An antibody Fv against a Bryobacterales DUF433 domain-containing protein

The starting design is an antibody Fv set against a largely helical face of its target, a DUF433 domain-containing protein from Bryobacterales. All structures and binding outcomes here are computational predictions, and none comes from an assay.

Target sequence: MADTITNSTVDWTQCELIECVPGKVSGRPVVRGTRIMPDAIAGSYELGESIKELQAGFPTLTEAQIIRLIDFARQHHS

Starting design: VH: EVKLDETGGGLVQPGRPMKLSCVASGFTISDHYLNWVRQSPEKGLEWVAQIKTKSRNYETYYSDSVKGRFTISRDDSKSSVYLQMNNLRAEDMGIYYCTSNGPTEYYWGQGTLVTVSA VL: DVVMTQTPLSLPVSLGDQASISCRSSQSLEDELGTSLLHWYLQKPGQSPKLLIYKVSNRASGVPDRFSGSGSGTDFTLKISRVEAEDLGVYFCSQQSYFPFTFGGGTKLEIK

Numbering is sequential along each chain, not by an antibody scheme. Binder residues are marked VH or VL, and unmarked residues belong to the target.

CDR-L1 covers a mostly hydrophobic patch, with VL Leu33 against Tyr45, Ile67 and Ile70, while VL Asp31 and VL Thr35 hydrogen-bond to Tyr45. In CDR-H2, VH Lys52 forms salt bridges with Glu49 and Glu53, and VH Arg56 also pairs with Glu49. VH Tyr33 and VH Pro103 rest on Leu47. Each candidate is built from, and compared with, the best design so far, called the incumbent.

Take VH Gly102 to Ile, VH Pro103 to Tyr and VL Leu33 to Glu. Together they are predicted to hurt binding badly. The complex cannot be modelled with confidence, so explanations are tentative. Glutamate would put a charge on the patch that leucine covers, and the larger CDR-H3 side chains may crowd Glu46 and Leu47.

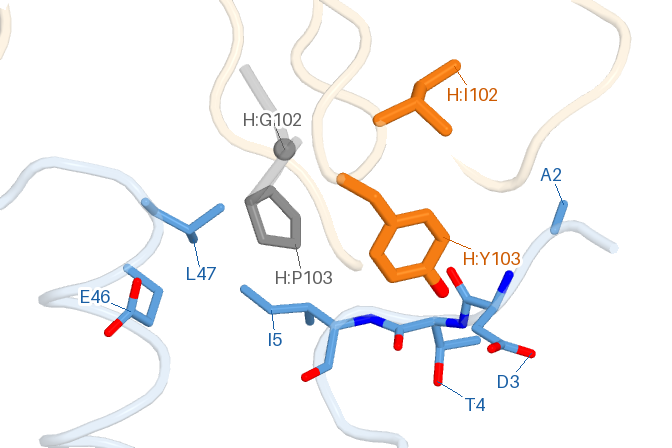
VH Gly102 to Ile and VH Pro103 to Tyr, laid onto the incumbent's pose near Glu46 and Leu47, with old side chains gray, new ones orange and target residues blue. Here and below, any dashes link polar atoms that lie close in one sampled model; the text follows the consensus of the predictions, so the two can differ.

As for VH Ser55 to Pro, VH Gly102 to Arg and VL Leu33 to Lys, this candidate is predicted to bind far more loosely. Again no reliable pose emerges. Lysine seems as unsuited to the hydrophobic patch as glutamate, though the lost glycine or a proline constraining CDR-H2 could also be responsible.

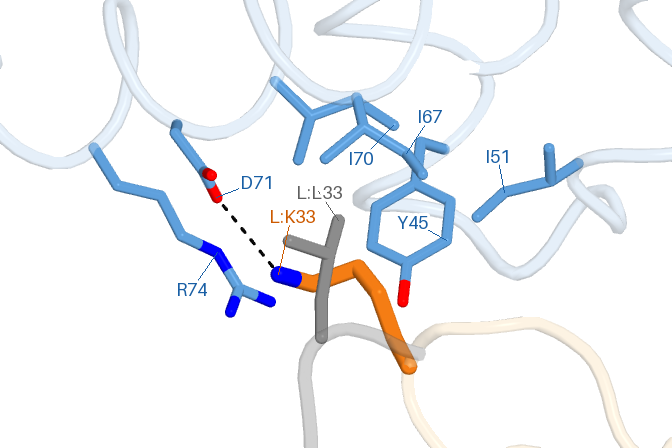
VL Leu33 to Lys beside Tyr45, Ile67 and Ile70.

Within the binder, changing VH Asp31 to Ser, VL Asp31 to Val and VL Phe99 to Met sharply decreases predicted affinity. VH Ser31 loses the contact with Ile5, VL Val31 cannot hydrogen-bond to Tyr45, and VL Met99 leaves Glu53. The Fv shifts, parting VH Lys52 from Glu53 and VL Leu33 from Ile67, so the cost appears to spread beyond the mutated sites.

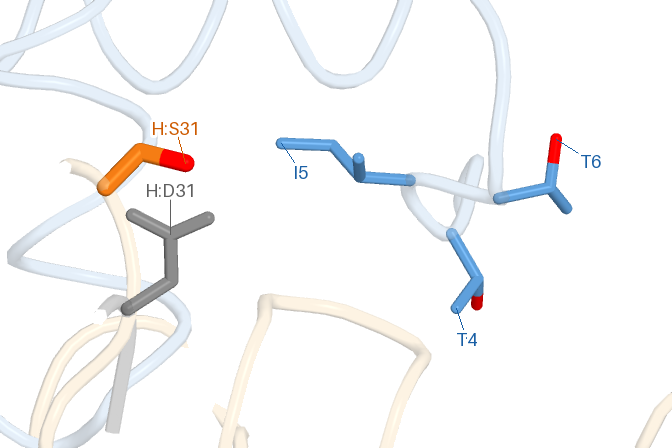
VH Asp31 to Ser beside Thr4, Ile5 and Thr6.

With VH Gly102 to Thr, VL Leu33 to Val and VL Phe99 to Arg, the binder is expected to rank far below the incumbent. The shorter valine no longer reaches Ile70. Hydrogen bonds from VL Thr35 to Arg74 and from VL Lys55 to the Glu46 backbone also disappear. VL Arg99 gains a salt bridge with Glu53, apparently too little to compensate.

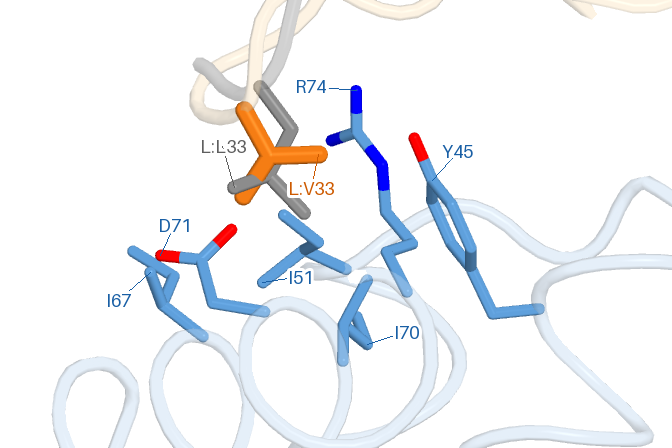
VL Leu33 to Val beside Tyr45, Ile67 and Ile70.

Carrying VH Pro103 to Phe, VL Leu33 to Ile and VL Thr35 to Ile, the binder is predicted to bind about like the incumbent, which stays. VL Ile33 covers the same residues as leucine. VL Ile35 trades hydrogen bonds with Tyr45 and Arg74 for nonpolar contact with them, and VH Phe103 leans on Glu46 instead of Leu47. These look like even exchanges.

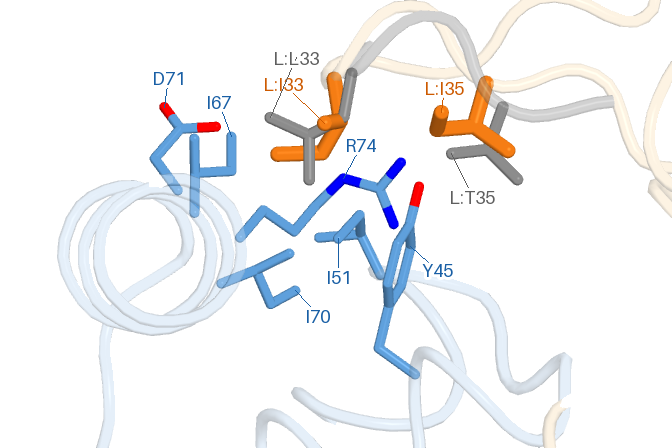
VL Leu33 to Ile and VL Thr35 to Ile near Tyr45, Ile67, Ile70 and Arg74.

Consider VH Pro103 to Ser, VL Leu33 to Trp and VL Thr35 to Arg. They help predicted binding, and this candidate becomes the incumbent. The broad tryptophan ring keeps leucine's contacts, extends to Ile51 and Arg74, and hydrogen-bonds to Asp71, suiting a hydrophobic patch with a polar rim. VL Arg35 lies along Tyr45 and Gly48 and hydrogen-bonds to the backbone of Tyr45 and Glu49. VH Ser103 touches Glu46. The gains plausibly outweigh the loss of VL Lys55's bonds to Glu46.

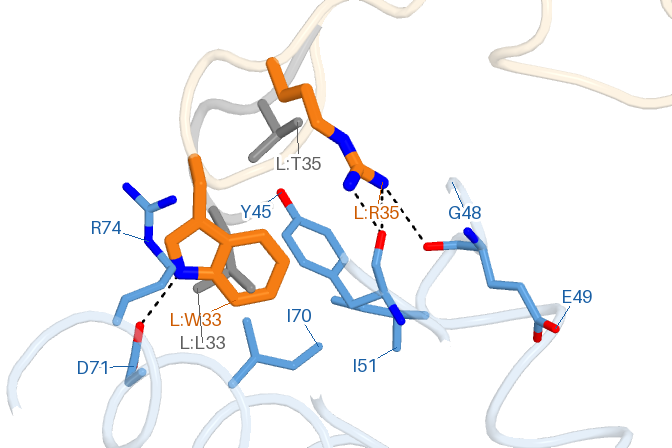
VL Leu33 to Trp and VL Thr35 to Arg among Tyr45, Gly48, Glu49, Ile51, Asp71 and Arg74.

With VH Lys52 to Phe, VH Ser103 to Asp and VL Asp31 to Ile, modelled binding is far looser. No dependable pose is found, but chemistry suggests several problems. Phenylalanine cannot pair with Glu49 and Glu53, isoleucine cannot hydrogen-bond to Tyr45, and the new aspartate would bring like charge toward Glu46.

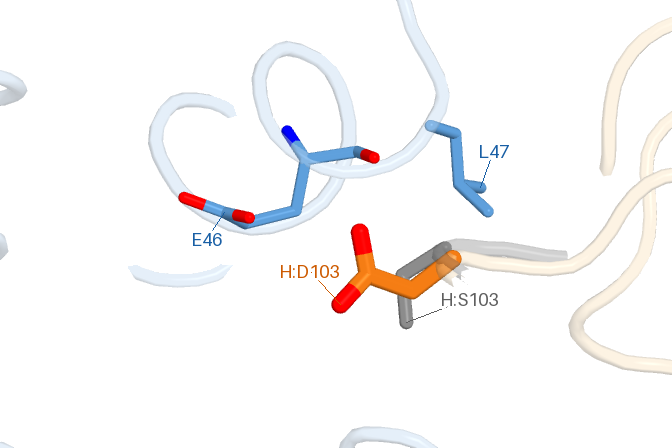
VH Ser103 to Asp, laid onto the incumbent's pose beside Glu46 and Leu47.

The mutations VL Trp33 to Leu, VL Arg35 to Thr and VL Phe99 to Arg decrease predicted affinity. CDR-L1 returns to its starting contacts, giving up tryptophan's wider reach and arginine's backbone bonds. VL Lys55 recovers Glu46 and VL Arg99 pairs with Glu53, but these charge pairs do not seem to cover the loss.

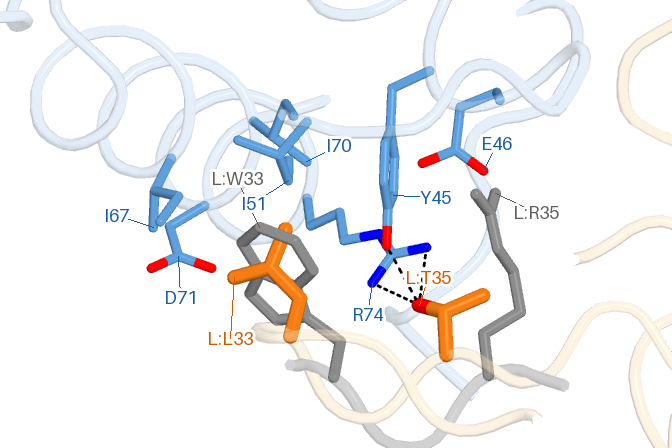
VL Trp33 to Leu and VL Arg35 to Thr near Tyr45, Ile51, Asp71 and Arg74.

With VH Tyr33 to Leu, VH Ser55 to Asn and VL Glu32 to Arg, the binder is expected to rank above the incumbent, and it takes over. VH Leu33 keeps Leu47 but drops tyrosine's hydrogen bonds to Ser44 and Glu49. Nearby, VH Lys52 settles against Glu49 and VH Arg56 gains a hydrogen bond to the Glu53 backbone, perhaps because leucine leaves more room. VH Asn55 reaches Ala40. VL Arg32 lies on Ile67 instead of Ile51, and its charge may better suit this acidic surface.

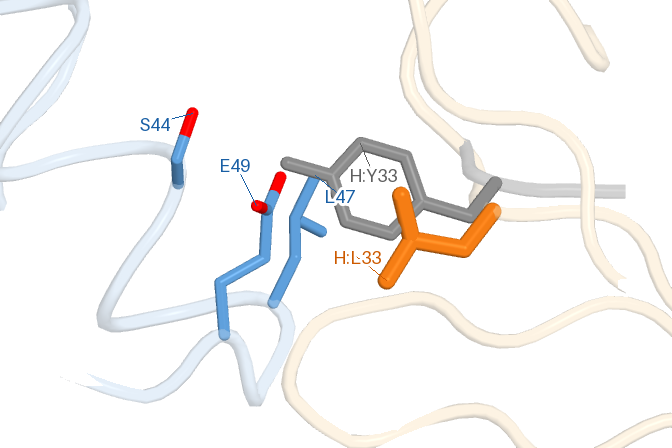
VH Tyr33 to Leu beside Ser44, Leu47 and Glu49.

Carrying VH Ser103 to Phe, VL Trp33 to Ile and VL Arg35 to Ile, the binder is predicted to bind worse than the incumbent. The isoleucines keep much of the nonpolar contact but cannot hydrogen-bond to Asp71 or the target backbone, and VH Arg56 loses its bond to the Glu53 backbone. VH Phe103 spreads over Gly43, Glu46 and Leu47, and VL Arg32 pairs with Glu63, apparently without making up the difference.

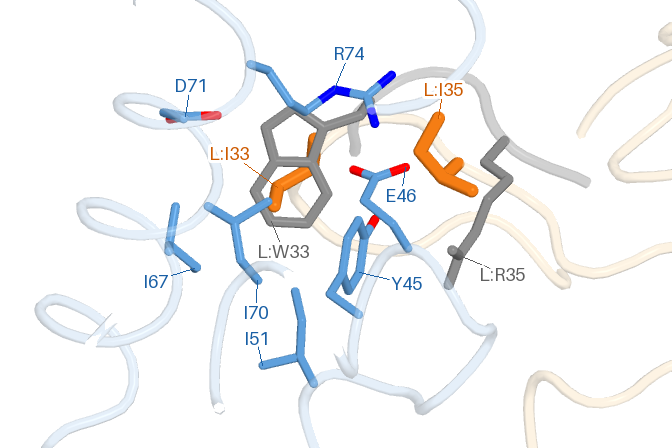
VL Trp33 to Ile and VL Arg35 to Ile near Tyr45, Ile51, Asp71 and Arg74.

Take VH Asp31 to Glu, VH Thr53 to Val and VH Glu59 to Gln. They leave predicted binding essentially unchanged and are not kept. VH Glu31 and VH Val53 only graze Leu47, like their predecessors, and VH Gln59 loses a faint contact with Ala56 and Gly57. These peripheral positions seem to tolerate conservative changes.

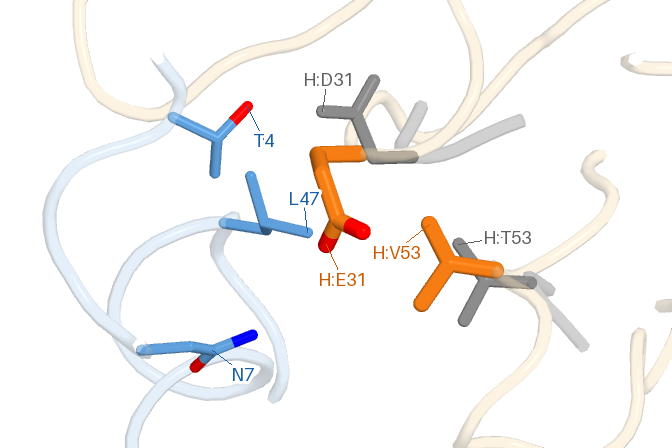
VH Asp31 to Glu and VH Thr53 to Val near Thr4, Asn7 and Leu47.

As for VH Lys52 to Gly, VL Asp31 to Gly and VL Phe99 to Arg, the predicted hold on the target is far looser. The pose is too uncertain to read. The glycines remove the side chains that bind Glu49, Glu53 and Tyr45, and may also loosen both loops.

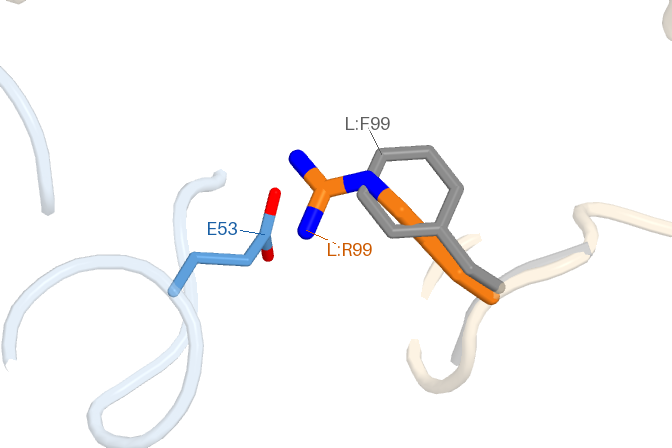
VL Phe99 to Arg, laid onto the incumbent's pose beside Glu53.

Changing VH Leu33 to Tyr, VH Ser103 to Phe and VL Arg35 to Ile decreases computed affinity. VH Tyr33 regains its hydrogen bond to Glu49 and VH Phe103 touches Glu46, but VL Ile35 only brushes Tyr45 and Arg74. Since VL Trp33 is still present, the result suggests that arginine's backbone bonds matter in their own right, though the VH mutations may share the cost.

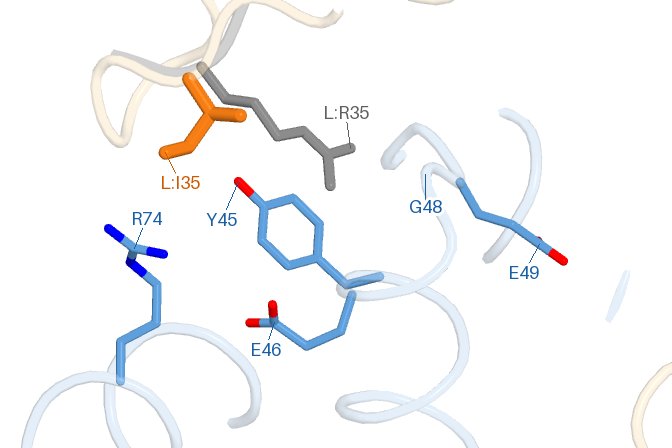
VL Arg35 to Ile near Tyr45, Gly48, Glu49 and Arg74.

With VH Leu33 to Phe, VH Ser103 to Ala and VL Leu37 to Val, the binder is expected to rank below the incumbent. VH Phe33 adds contact with Ser44 and Glu49, VH Ala103 stays marginal, and VL Lys55 regains the Glu46 backbone. The shorter VL Val37 largely withdraws from Gly48. That gap, or a ring crowding Glu49, may be the cost, but the contacts do not settle it.

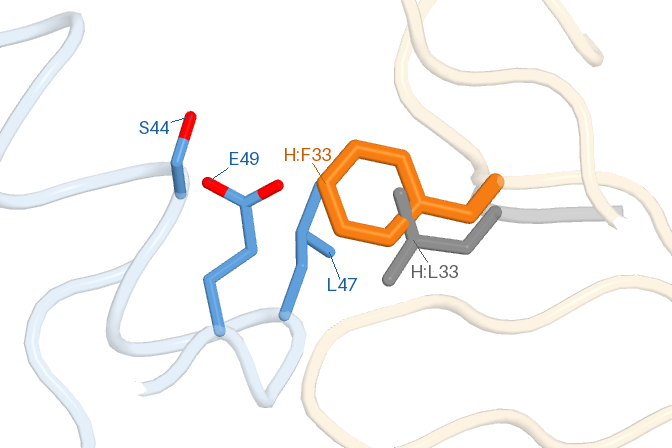
VH Leu33 to Phe beside Ser44, Leu47 and Glu49.

Carrying VH Asn55 to Ser, VL Trp33 to Leu and VL Arg35 to Asn, the binder is modelled as binding worse than the incumbent. VH Ser55 keeps Ala40, so the loss probably lies in CDR-L1. VL Leu33 falls short of Asp71 and Arg74, and VL Asn35 hydrogen-bonds to Tyr45 but misses the backbone that arginine reaches. VL Arg32 pairs with Glu63, seemingly not enough to compensate.

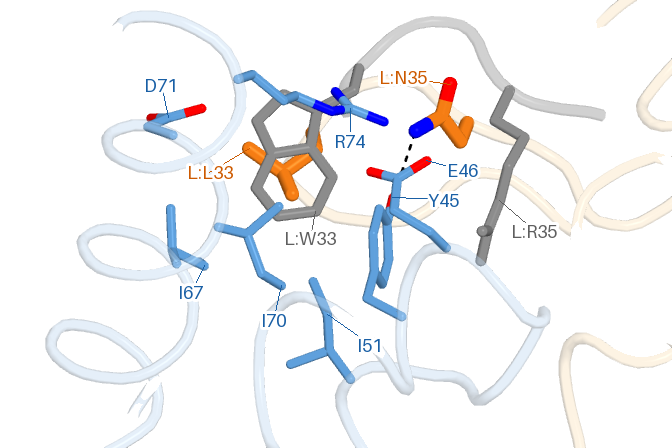
VL Trp33 to Leu and VL Arg35 to Asn near Tyr45, Asp71 and Arg74.

Consider VH Asn55 to Ser, VL Tyr98 to His and VL Phe101 to Leu. They help predicted binding and carry forward as the new incumbent. VH Ser55 still touches Ala40, and neither CDR-L3 position holds a steady contact with the target before or after. VL Gln96, however, gains a hydrogen bond to the Leu47 backbone. The smaller side chains may let CDR-L3 settle differently, an indirect effect that cannot be assigned to either alone.

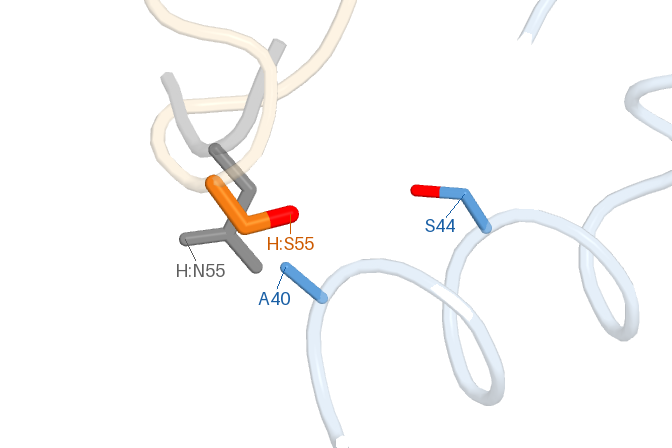
VH Asn55 to Ser beside Ala40 and Ser44.

With VL Trp33 to Val, VL Arg35 to Phe and VL Gln96 to Tyr, the candidate is predicted to bind far more loosely. VL Val33 retains only Ile67 and Ile70. VL Phe35 lies against Asp3, Tyr45 and Arg74 without arginine's hydrogen bonds, and VL Tyr96 loses the Leu47 backbone. VH Ser55, VH Arg56 and VL Phe99 also lose contacts, suggesting disruption across the interface.

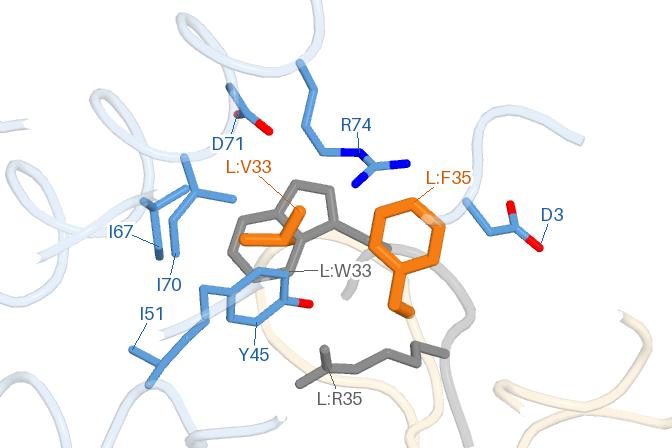
VL Trp33 to Val and VL Arg35 to Phe near Asp3, Tyr45, Ile67, Ile70 and Arg74.

The best design overall is the remaining incumbent, which has a confidently modelled interface and is predicted to bind far better than the start. It differs from the start by VH Leu33 and VH Ser103, and by VL Arg32, VL Trp33, VL Arg35, VL His98 and VL Leu101.

Final design: VH: EVKLDETGGGLVQPGRPMKLSCVASGFTISDHLLNWVRQSPEKGLEWVAQIKTKSRNYETYYSDSVKGRFTISRDDSKSSVYLQMNNLRAEDMGIYYCTSNGSTEYYWGQGTLVTVSA VL: DVVMTQTPLSLPVSLGDQASISCRSSQSLEDRWGRSLLHWYLQKPGQSPKLLIYKVSNRASGVPDRFSGSGSGTDFTLKISRVEAEDLGVYFCSQQSHFPLTFGGGTKLEIK

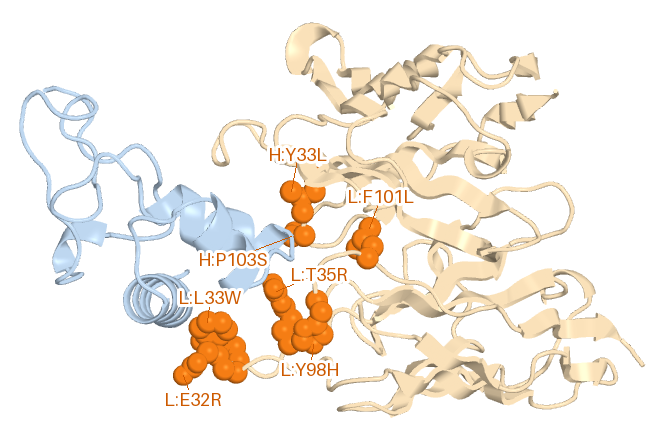
The final complex, with the target pale blue, the binder pale orange and side chains that differ from the start as orange spheres.

Because mutations always come in groups, preferences at single positions are inferences. The predictions favor a large aromatic with a hydrogen-bond donor at VL Trp33, covering Tyr45, Ile51, Ile67 and Ile70 and reaching Asp71. They favor donors for the target's exposed backbone, long at VL Arg35 for Tyr45 and Glu49, and shorter at VL Gln96 for Leu47. They also favor positive charge at VH Lys52 and VH Arg56 facing Glu49 and Glu53, and a polar partner for Tyr45 at VL Asp31. Around these, VH Leu33, VL Leu37 and VL Phe99 supply nonpolar contact, and VH Gly102 is best left small.

The predictions argue against charged or small side chains in place of VL Trp33, hydrophobic replacements for VL Arg35, and removing VH Lys52 or VL Asp31. Extra salt bridges to Glu53 or Glu63 do not appear to compensate when CDR-L1 loses its fit around Tyr45.